Side-chain swaps in a nanobody against a Penicillium SnoaL-like protein

The target was a SnoaL-like domain-containing protein from Penicillium.

Target sequence: MADAAMAAYDRTMALPAVLTPALDTREAIADALHRFMLGMDTNDAELFDSAFTEDVKWDLFGRQMNSLKEVHTECFDKTIIHLDTTHYVTSVRINVAESGTEASLSCLYNAKHYRLGTGIDPKAPWFWTGGTYYLDIVKVESEGLWKIKFYKMRKMWIEGDFEVMGHGPKKD

Starting nanobody, numbered sequentially along the chain: DVQLQASGGGSVQAGGSLRLSCVASQNVRSFVLMGWYRQVPGSQRERVALIFFDLTDLAGSVEGRFTISRDNAKNSIYLQMNNLKPEDSAVYYCRAYSEEDYWGQGTQVTVSS

Co-folded model of the target and the binder:
């Protein structure tokens, strides 16, 4: 079945959450952000989940979610998996706490959104937004990963068609 | 199960104003997108105004005349329609989207010249 073949193909293209050889500290901290971005853009729930603590708090442009479970029910399941997206992050700055097990990260982002399955059509409607991310990140020794415990997005600009976010009205 | 109740339609002379209301049966902050659409018999529903978080977008034909807003305490969105024209006459439907589309029953707006 075509869906099973696509699932197998997608698995062979994905890198694991724990990379080898071990990343240097700042690289490992930044990798939490990269697992977050790629998890969203490739609809990879396992990679997405690896980026967060179970009790992560999201402040998504004033909309608050207070656990990874809530992020799934209110954002990943409702929005992310229904879009073709790419998220670009730049100007990454990382400050590591004296403990060596906590860090903060700030960056710029921009993200372009299309309705799922339409992203390679040059005439498809799109929605585009940019701003800043702020992350608090902790080292989870038992898993060998740094994970985001707090994520804040501040949207600075938008362009395009909001209807992309809602899949548009049903046609009858 | 989500219910949307639209109200505030009526008849008005050209140049007049109306305010449409849409009350949701659940917290309006839980929707990804809400908005207003309108339909003239024999045509497809057309977008009038959308609200996404605190951001709003208006169709070009109503820009500068209509405003969309949200009141979280009343679980409502509103469409303030000023300087109405005969071509604004239609049934106005409110929409909410979260994983599925939900539509209100509509409210008639009639603008006479």
């Amino acid at each position: 079945m075509a869906d099973a073949a696509m699932a197998a193909y997608d698995r062979t293209m994905a890198l694991p959450a724990v990379l080898t050889p071990a990343l240097d500290t700042r690289e490992a901290i930044a990798d939490a952000l990269h697992r977050f971005m790629l998890g969203m853009d490739t609809n990879d729930a396992e990679l997405f989940d690896s980026a967060f603590t179970e009790d992560v708090k999201w402040d998504l442009f004033g909309r608050q979610m207070n656990s990874l479970k809530e992020v799934h029910t209110e954002c990943f399941d409702k929005t992310i998996i229904h879009l073709d997206t790419t998220h670009y992050v730049t100007s990454v700055r990382i400050n590591v706490a004296e403990s060596g097990t906590e860090a903060s990260l700030s960056c710029l982002y921009n993200a372009k959104h299309y309705r799922l399955g339409t992203g390679i059509d040059p005439k498809a409607p799109w929605f585009w937004t940019g701003g800043t991310y702020y992350l608090d990140i902790v080292k989870v020794e038992s898993e060998g990963l740094w994970k985001i415990k707090f994520y804040k997005m501040r949207k600075m600009w938008i362009e395009g068609d909001f209807e992309v976010m809602g899949h548009g009205p049903k046609k009858d | 199960d989500v219910q949307l109740q639209a109200s505030g339609g009526g008849s008005v002379q050209a140049g007049g104003s109306l305010r449409l209301s849409c009350v949701a049966s659940q917290n309006v902050r839980s929707f990804v997108l809400m908005g207003w659409y309108r339909q003239v018999p024999g045509s497809q529903r057309e977008r009038v105004a959308l609200i996404f978080f605190d951001l709003t977008d208006l169709a070009g034909s109503v820009e500068g005349r209509f405003t969309i807003s949200r009141d979280n305490a009343k679980n409502s969105i509103y469409l303030q329609m000023n300087n109405l024209k005969p071509e604004d006459s239609a049934v106005y439907y409110c929409r909410a989207y979260s994983e599925e589309d939900y539509w209100g029953q509509g409210t008639q707006v009639t603008v006479s010249s």

All structures and binding effects described here were inferred by computation, and none was observed experimentally.

Round 1 tried L50K+F52I+L55F, which underperformed the starting design in silico by a wide margin. These binder CDR2 residues had lain against a largely hydrophobic target surface: L50 against F162 and E163, F52 against F127, F162 and M165, and L55 against F61, K155, I158 and F162. The variant could not be placed reliably. A charge beside F162 or altered side-chain shapes may have spoiled the fit, and the starting design remained the baseline.

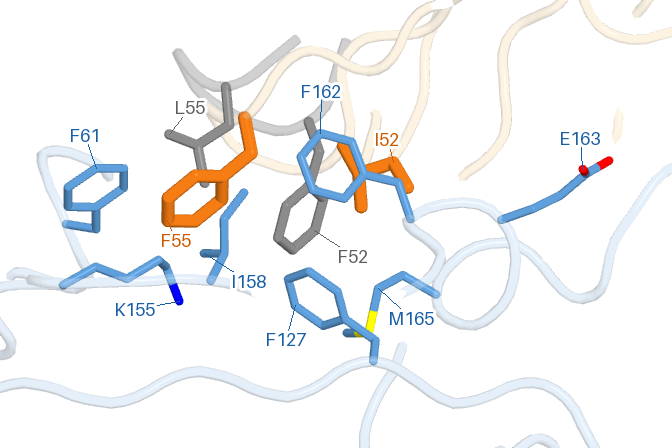
L55F and F52I overlaid on the earlier pose near target F61, F127 and F162, with old side chains gray, new ones orange and target residues blue. In every panel, a dashed line is a polar contact in that particular model; only those that persist from model to model count as bonds in the text.

In round 2, F52P+F53W fell far short of the baseline in silico and was dropped. Binder F53 had rested against target L60, F61 and R63, next to the patch covered by F52. No trustworthy pose emerged to show the new contacts. Proline restricts the backbone and tryptophan needs more room than phenylalanine, so either could have been responsible.

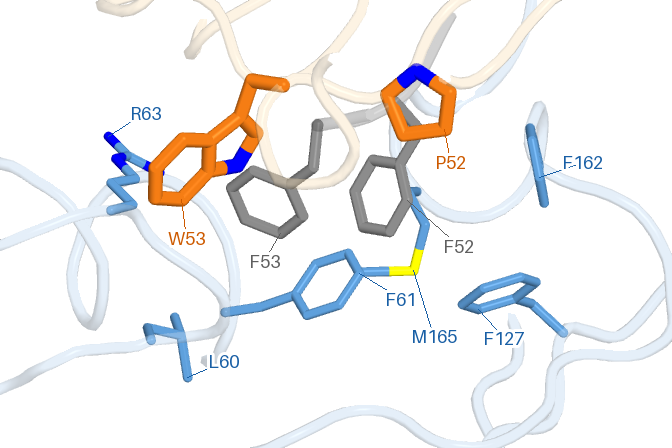
F52P and F53W overlaid on the earlier pose, with target L60, F61, R63, F127 and F162.

Round 3, T56I+D57Q, left in silico performance about level. Binder position 56 only grazed target F162 with either side chain. Q57 kept the aspartate's contact with F162 and added hydrogen bonds to the backbone of target G160 and F162. However, binder R47 lost its salt bridge to target E163, and binder R29 came close to the like-charged target R63. Gains and losses may have cancelled, and neither swap was kept.

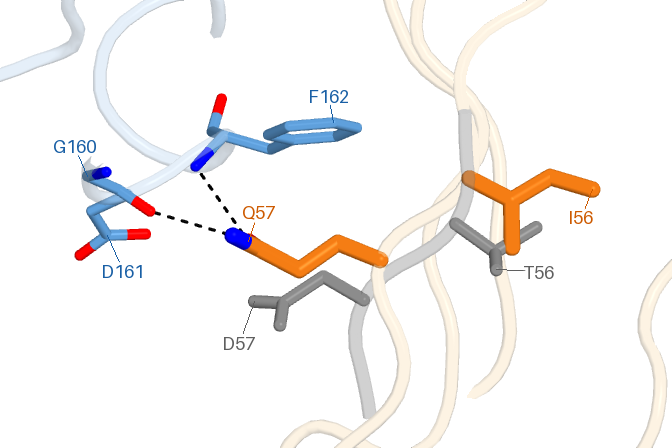
T56I and D57Q beside target G160, D161 and F162.

Round 4 brought F52L+F53Y+L55M, which outperformed the baseline in silico and replaced it. Binder L52 covered the same target residues as the phenylalanine, F127, F162 and M165. Y53 held target F61 and R63 but left L60, while M55 held target K155, I158 and F162 but left F61. Binder V32 also gained target T79. Leucine and flexible methionine may have settled more comfortably into this hydrophobic patch, although the contacts showed no clear reason for the gain.

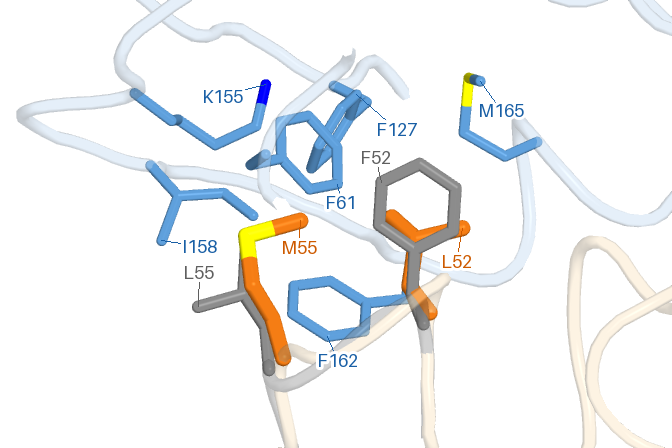
F52L and L55M among target F61, F127, K155, I158, F162 and M165.

With L33S+L50N+S98E, round 5 underperformed heavily in silico and gave no dependable pose. Binder L50 had leaned on target F162, L33 had sat at the edge of target F162, E163 and G166, and S98 had met target K78. Replacing both leucines with small polar residues plausibly removed hydrophobic cover around F162, though the glutamate could not be excluded as a cause. The baseline stood.

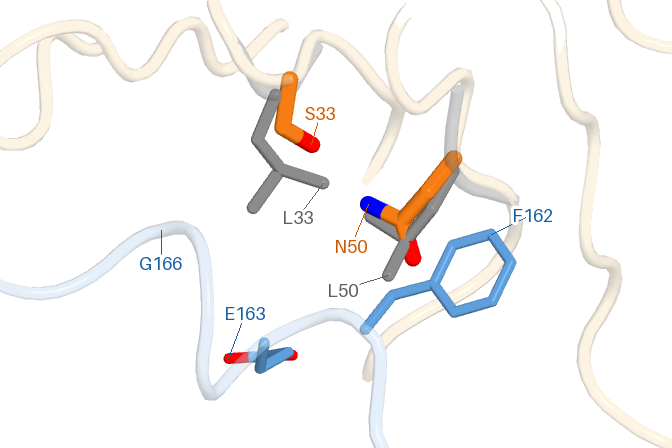
L33S and L50N overlaid on the earlier pose near target F162, E163 and G166.

Round 6 tested L52F+S98G and made no appreciable difference in silico. The restored binder F52 reached target F127, F162 and M165 just as leucine had, suggesting that either side chain suited the site. G98 gave up target K78 and only brushed G166. The pose shifted, bringing binder L33 against target F162 and E163 while binder V32 left target T79. The swaps were set aside.

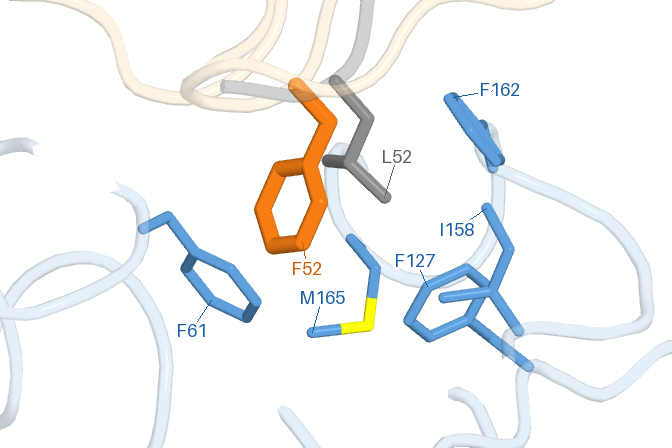
L52F with target F61, F127, I158, F162 and M165.

D57Q+E99G, in round 7, outperformed the baseline in silico, and both swaps were carried forward. Binder Q57 again hydrogen-bonded to the backbone of target G160 and F162, which suits a longer side chain whose amide can donate hydrogen bonds. G99 kept little of the glutamate's contact with target K78. Salt bridges formed from binder R47 to target E163 and from binder D54 to target K155. Since D57Q had also been in the level round 3, the gain could not be assigned to it alone.

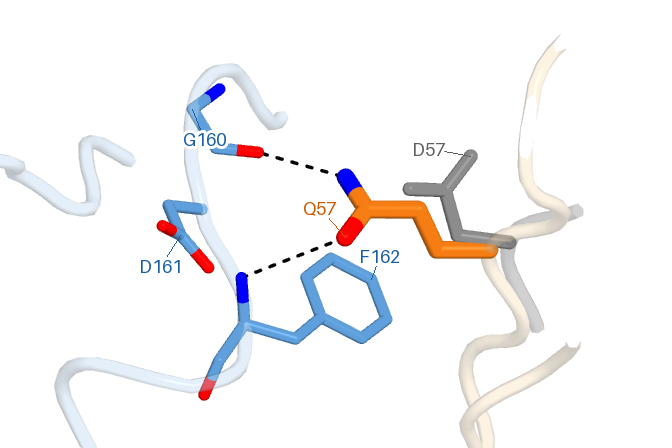
D57Q next to target G160, D161 and F162.

Round 8 paired S30D+Y97Q and roughly matched the baseline in silico. Binder S30 in CDR1 had been at the fringe of target R63, E74 and K78, and D30 merely skimmed R63. In CDR3, Q97 kept the tyrosine's contacts with target G166 and H167, trading a hydrogen bond to the backbone of target K78 for one to that of H167. This target loop apparently accepted either polar side chain, and the baseline was unchanged.

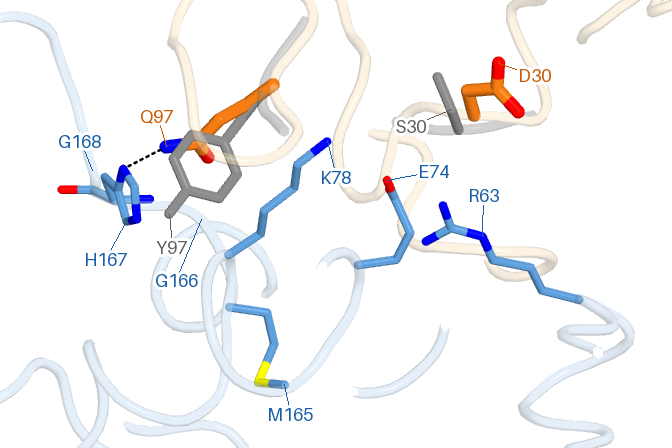
S30D and Y97Q with target R63, E74, K78, G166 and H167.

In round 9, L50Y+R95T underperformed in silico and was discarded. Binder Y50 stayed against target F162 and added a hydrogen bond to E163. The short, neutral T95 lost the arginine's salt bridge to target E163 and found no lasting partner. The bridge from binder D54 to target K155 also disappeared. Those losses may have outweighed the new bond, but the bulk of the tyrosine could also have mattered.

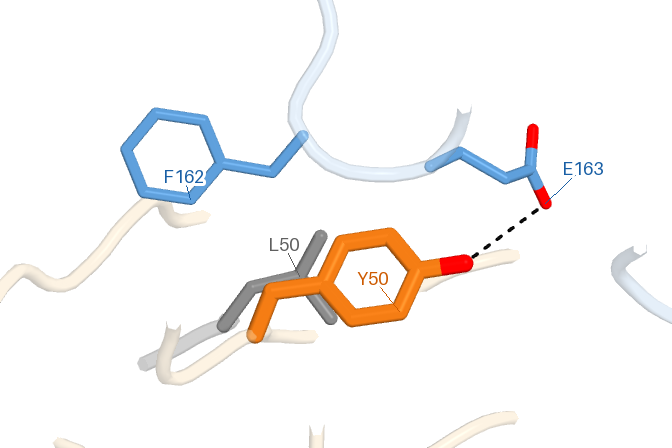
L50Y beside target F162 and E163.

Round 10, R29K+Y102E, outperformed the baseline in silico and took its place. Binder K29, like the arginine, hardly reached target R63, and position 102 had no persistent contact before or after. Elsewhere, binder V32 gained target K78 and binder D54 hydrogen-bonded to the backbone of target G62. Binder R95 lost its bridge to target E163, so that bridge was evidently dispensable here, and binder Q57 lost its bond to the target F162 backbone. The swapped residues' own contacts did not explain the improvement.

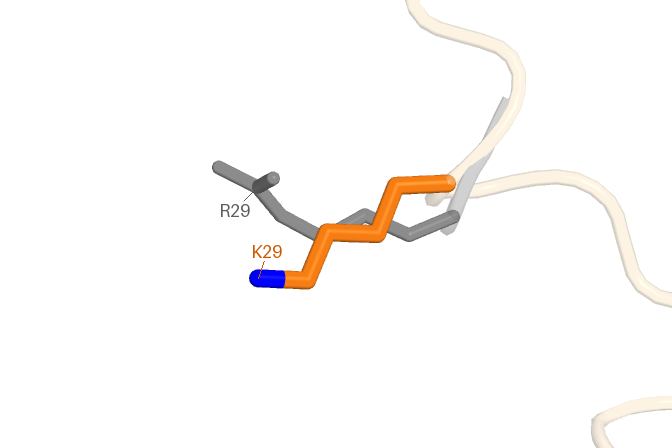
R29K, with no target residue near enough to be drawn.

The swaps of round 11, D54N+G99I+D101N, underperformed in silico. Binder D54 had lain against target F61 and G62, hydrogen-bonded to the G62 backbone and formed a salt bridge with K155. Neutral N54 kept none of this, and neither I99 nor N101 engaged the target. The pose moved, and binder S30 and V32 lost their hold on the target helix bearing K78. Removing the charge opposite K155 was a plausible cause, though not an isolated one. The baseline was retained.

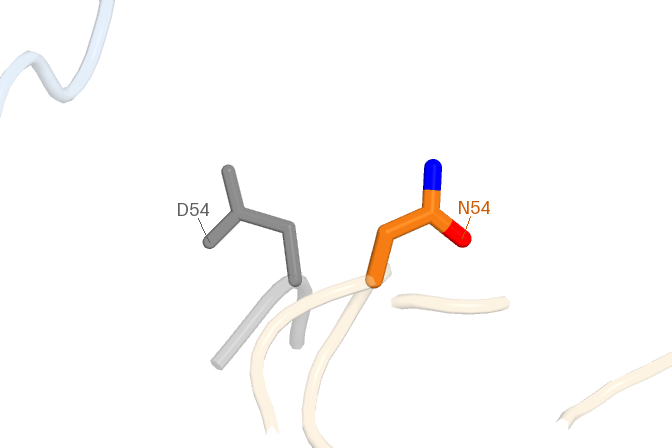
D54N, with the old binder overlaid on the new pose and no target residue near enough to be drawn.

Round 12 tried S98D+D101T, which neither outperformed nor underperformed in silico. Binder D98 sat more closely against target K78 than serine had, but formed no salt bridge. T101 just reached target G166, where the aspartate had had no regular partner. Binder Q57 regained its bond to the target F162 backbone, while binder R47 lost its bridge to target E163. These modest exchanges were not kept.

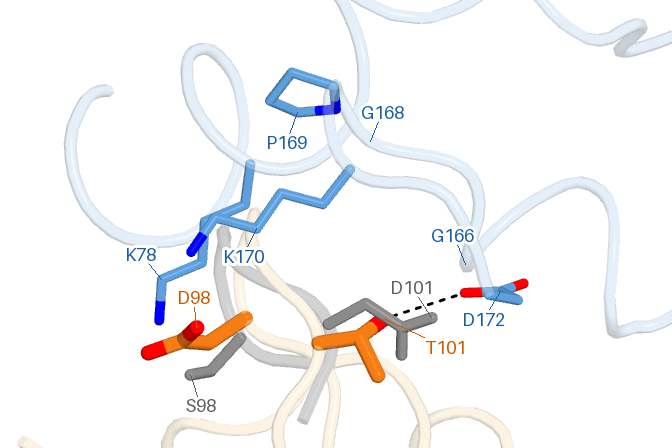
S98D and D101T near target K78, G166, P169 and K170.

A large drop in silico followed V32I+Y53N+G99D in round 13. Binder V32 had fitted against target K78 and T79, and the larger I32 lost both. N53 retained target F61 but not R63, presumably lacking the ring's reach, and D99 only skirted target K78 and P169. Binder D54 also lost its bonds to target G62 and K155. Weaker contact from both CDR1 and CDR2 probably contributed, and the variant was rejected.

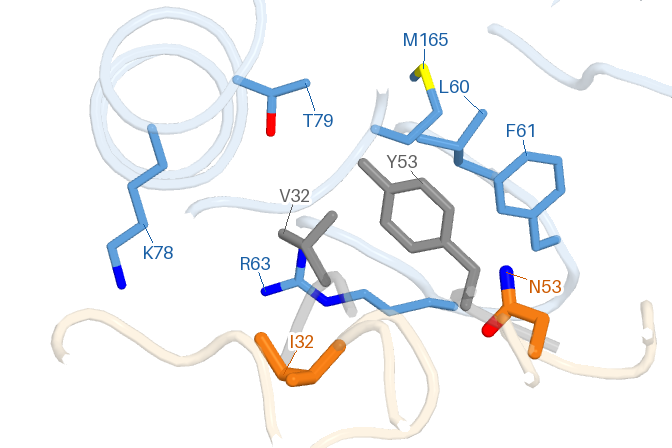
V32I and Y53N with target F61, R63, K78 and T79.

Round 14, D54F+Q57L+D101L, also underperformed sharply in silico, with no credible pose. Binder D54 had bonded to target K155 and the G62 backbone, and Q57 to the target G160 backbone, while D101 had made no stable contact. Phenylalanine and leucine side chains can form neither salt bridges nor hydrogen bonds, so these positions likely needed polar groups despite the hydrophobic residues nearby. Nothing was carried forward.

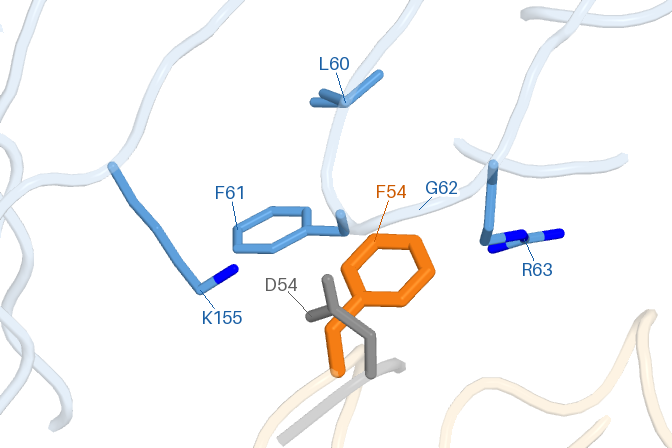
D54F overlaid on the earlier pose, with target F61, G62, R63 and K155.

For T56I+S98D in round 15, the in silico result was essentially a tie. Binder I56 stayed at the margin of target F162, and D98, like serine, made only glancing contact with target K78. Binder M55 picked up target F127, while binder D54 lost its bond to the target G62 backbone. As in round 3, isoleucine at position 56 added no contact of its own, and the baseline held.

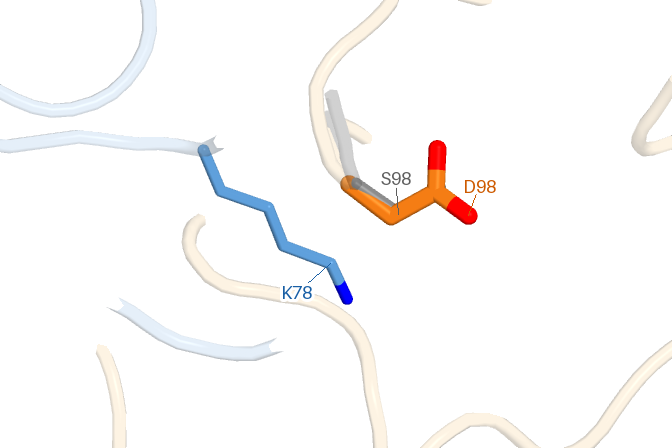
S98D beside target K78.

Round 16 combined L58Y+S98D+D101E and outperformed the baseline in silico, so all three swaps were adopted. Binder position 58 stayed clear of the target. D98 now formed a salt bridge with target K78, despite nearing the like-charged E74. The longer E101 lightly reached target P169, K170 and K171, while binder D1 formed a salt bridge with K171 and binder E102 came against it. Acidic groups facing these lysines may have helped, but S98D had brought no gain in rounds 12 and 15, so the credit belonged to the combination.

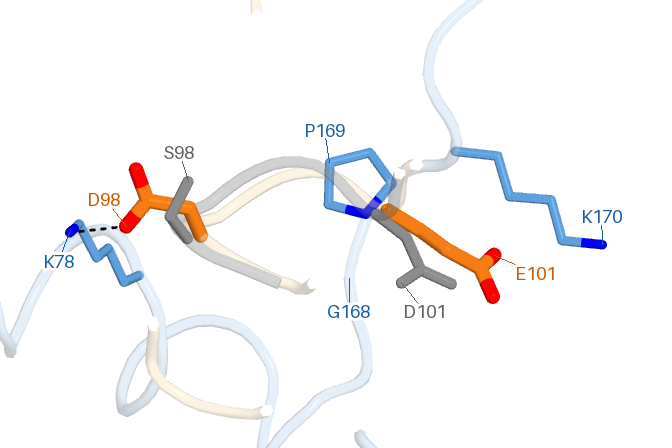
S98D and D101E with target K78, G168, P169 and K170.

The round 16 design was the best overall and far outperformed the start in silico, with a confidently predicted interface. It carried R29K+F52L+F53Y+L55M+D57Q+L58Y+S98D+E99G+D101E+Y102E.

Final nanobody: DVQLQASGGGSVQAGGSLRLSCVASQNVKSFVLMGWYRQVPGSQRERVALILYDMTQYAGSVEGRFTISRDNAKNSIYLQMNNLKPEDSAVYYCRAYDGEEEWGQGTQVTVSS

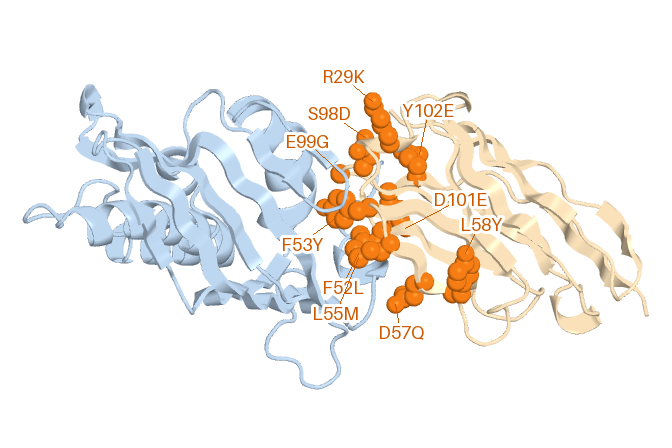
The whole final complex, with the target pale blue, the binder pale orange and side chains that differ from the start as orange spheres.

The predictions favored hydrophobic cover over target F162 and its neighbors F61, F127, I158 and M165. Binder L33, L50, leucine or phenylalanine at 52, and M55 supplied it, with an aromatic ring at 53 against target F61 and R63. A compact V32 suited target K78 and T79.

Around this core, the predictions favored matched polar partners. Binder D54 paired with target K155, Q57 with the target G160 backbone, and Y37 and R47 with target E163 and D161. Binder R95 and Y97 bonded to the backbone of target G166 and H167, with glutamine tolerated at 97. Acidic binder residues met the target's lysines, D98 at K78 and D1 and E102 at K171.

The changes to avoid, all inferred from combined swaps, were small polar residues at binder 33, 50 or 53, lysine at 50, proline at 52, loss of the acid at 54, leucine at 57 and threonine at 95. Extra bulk at 32, 53 or 55, as isoleucine, tryptophan or phenylalanine respectively, also appeared only in designs predicted to bind much less well.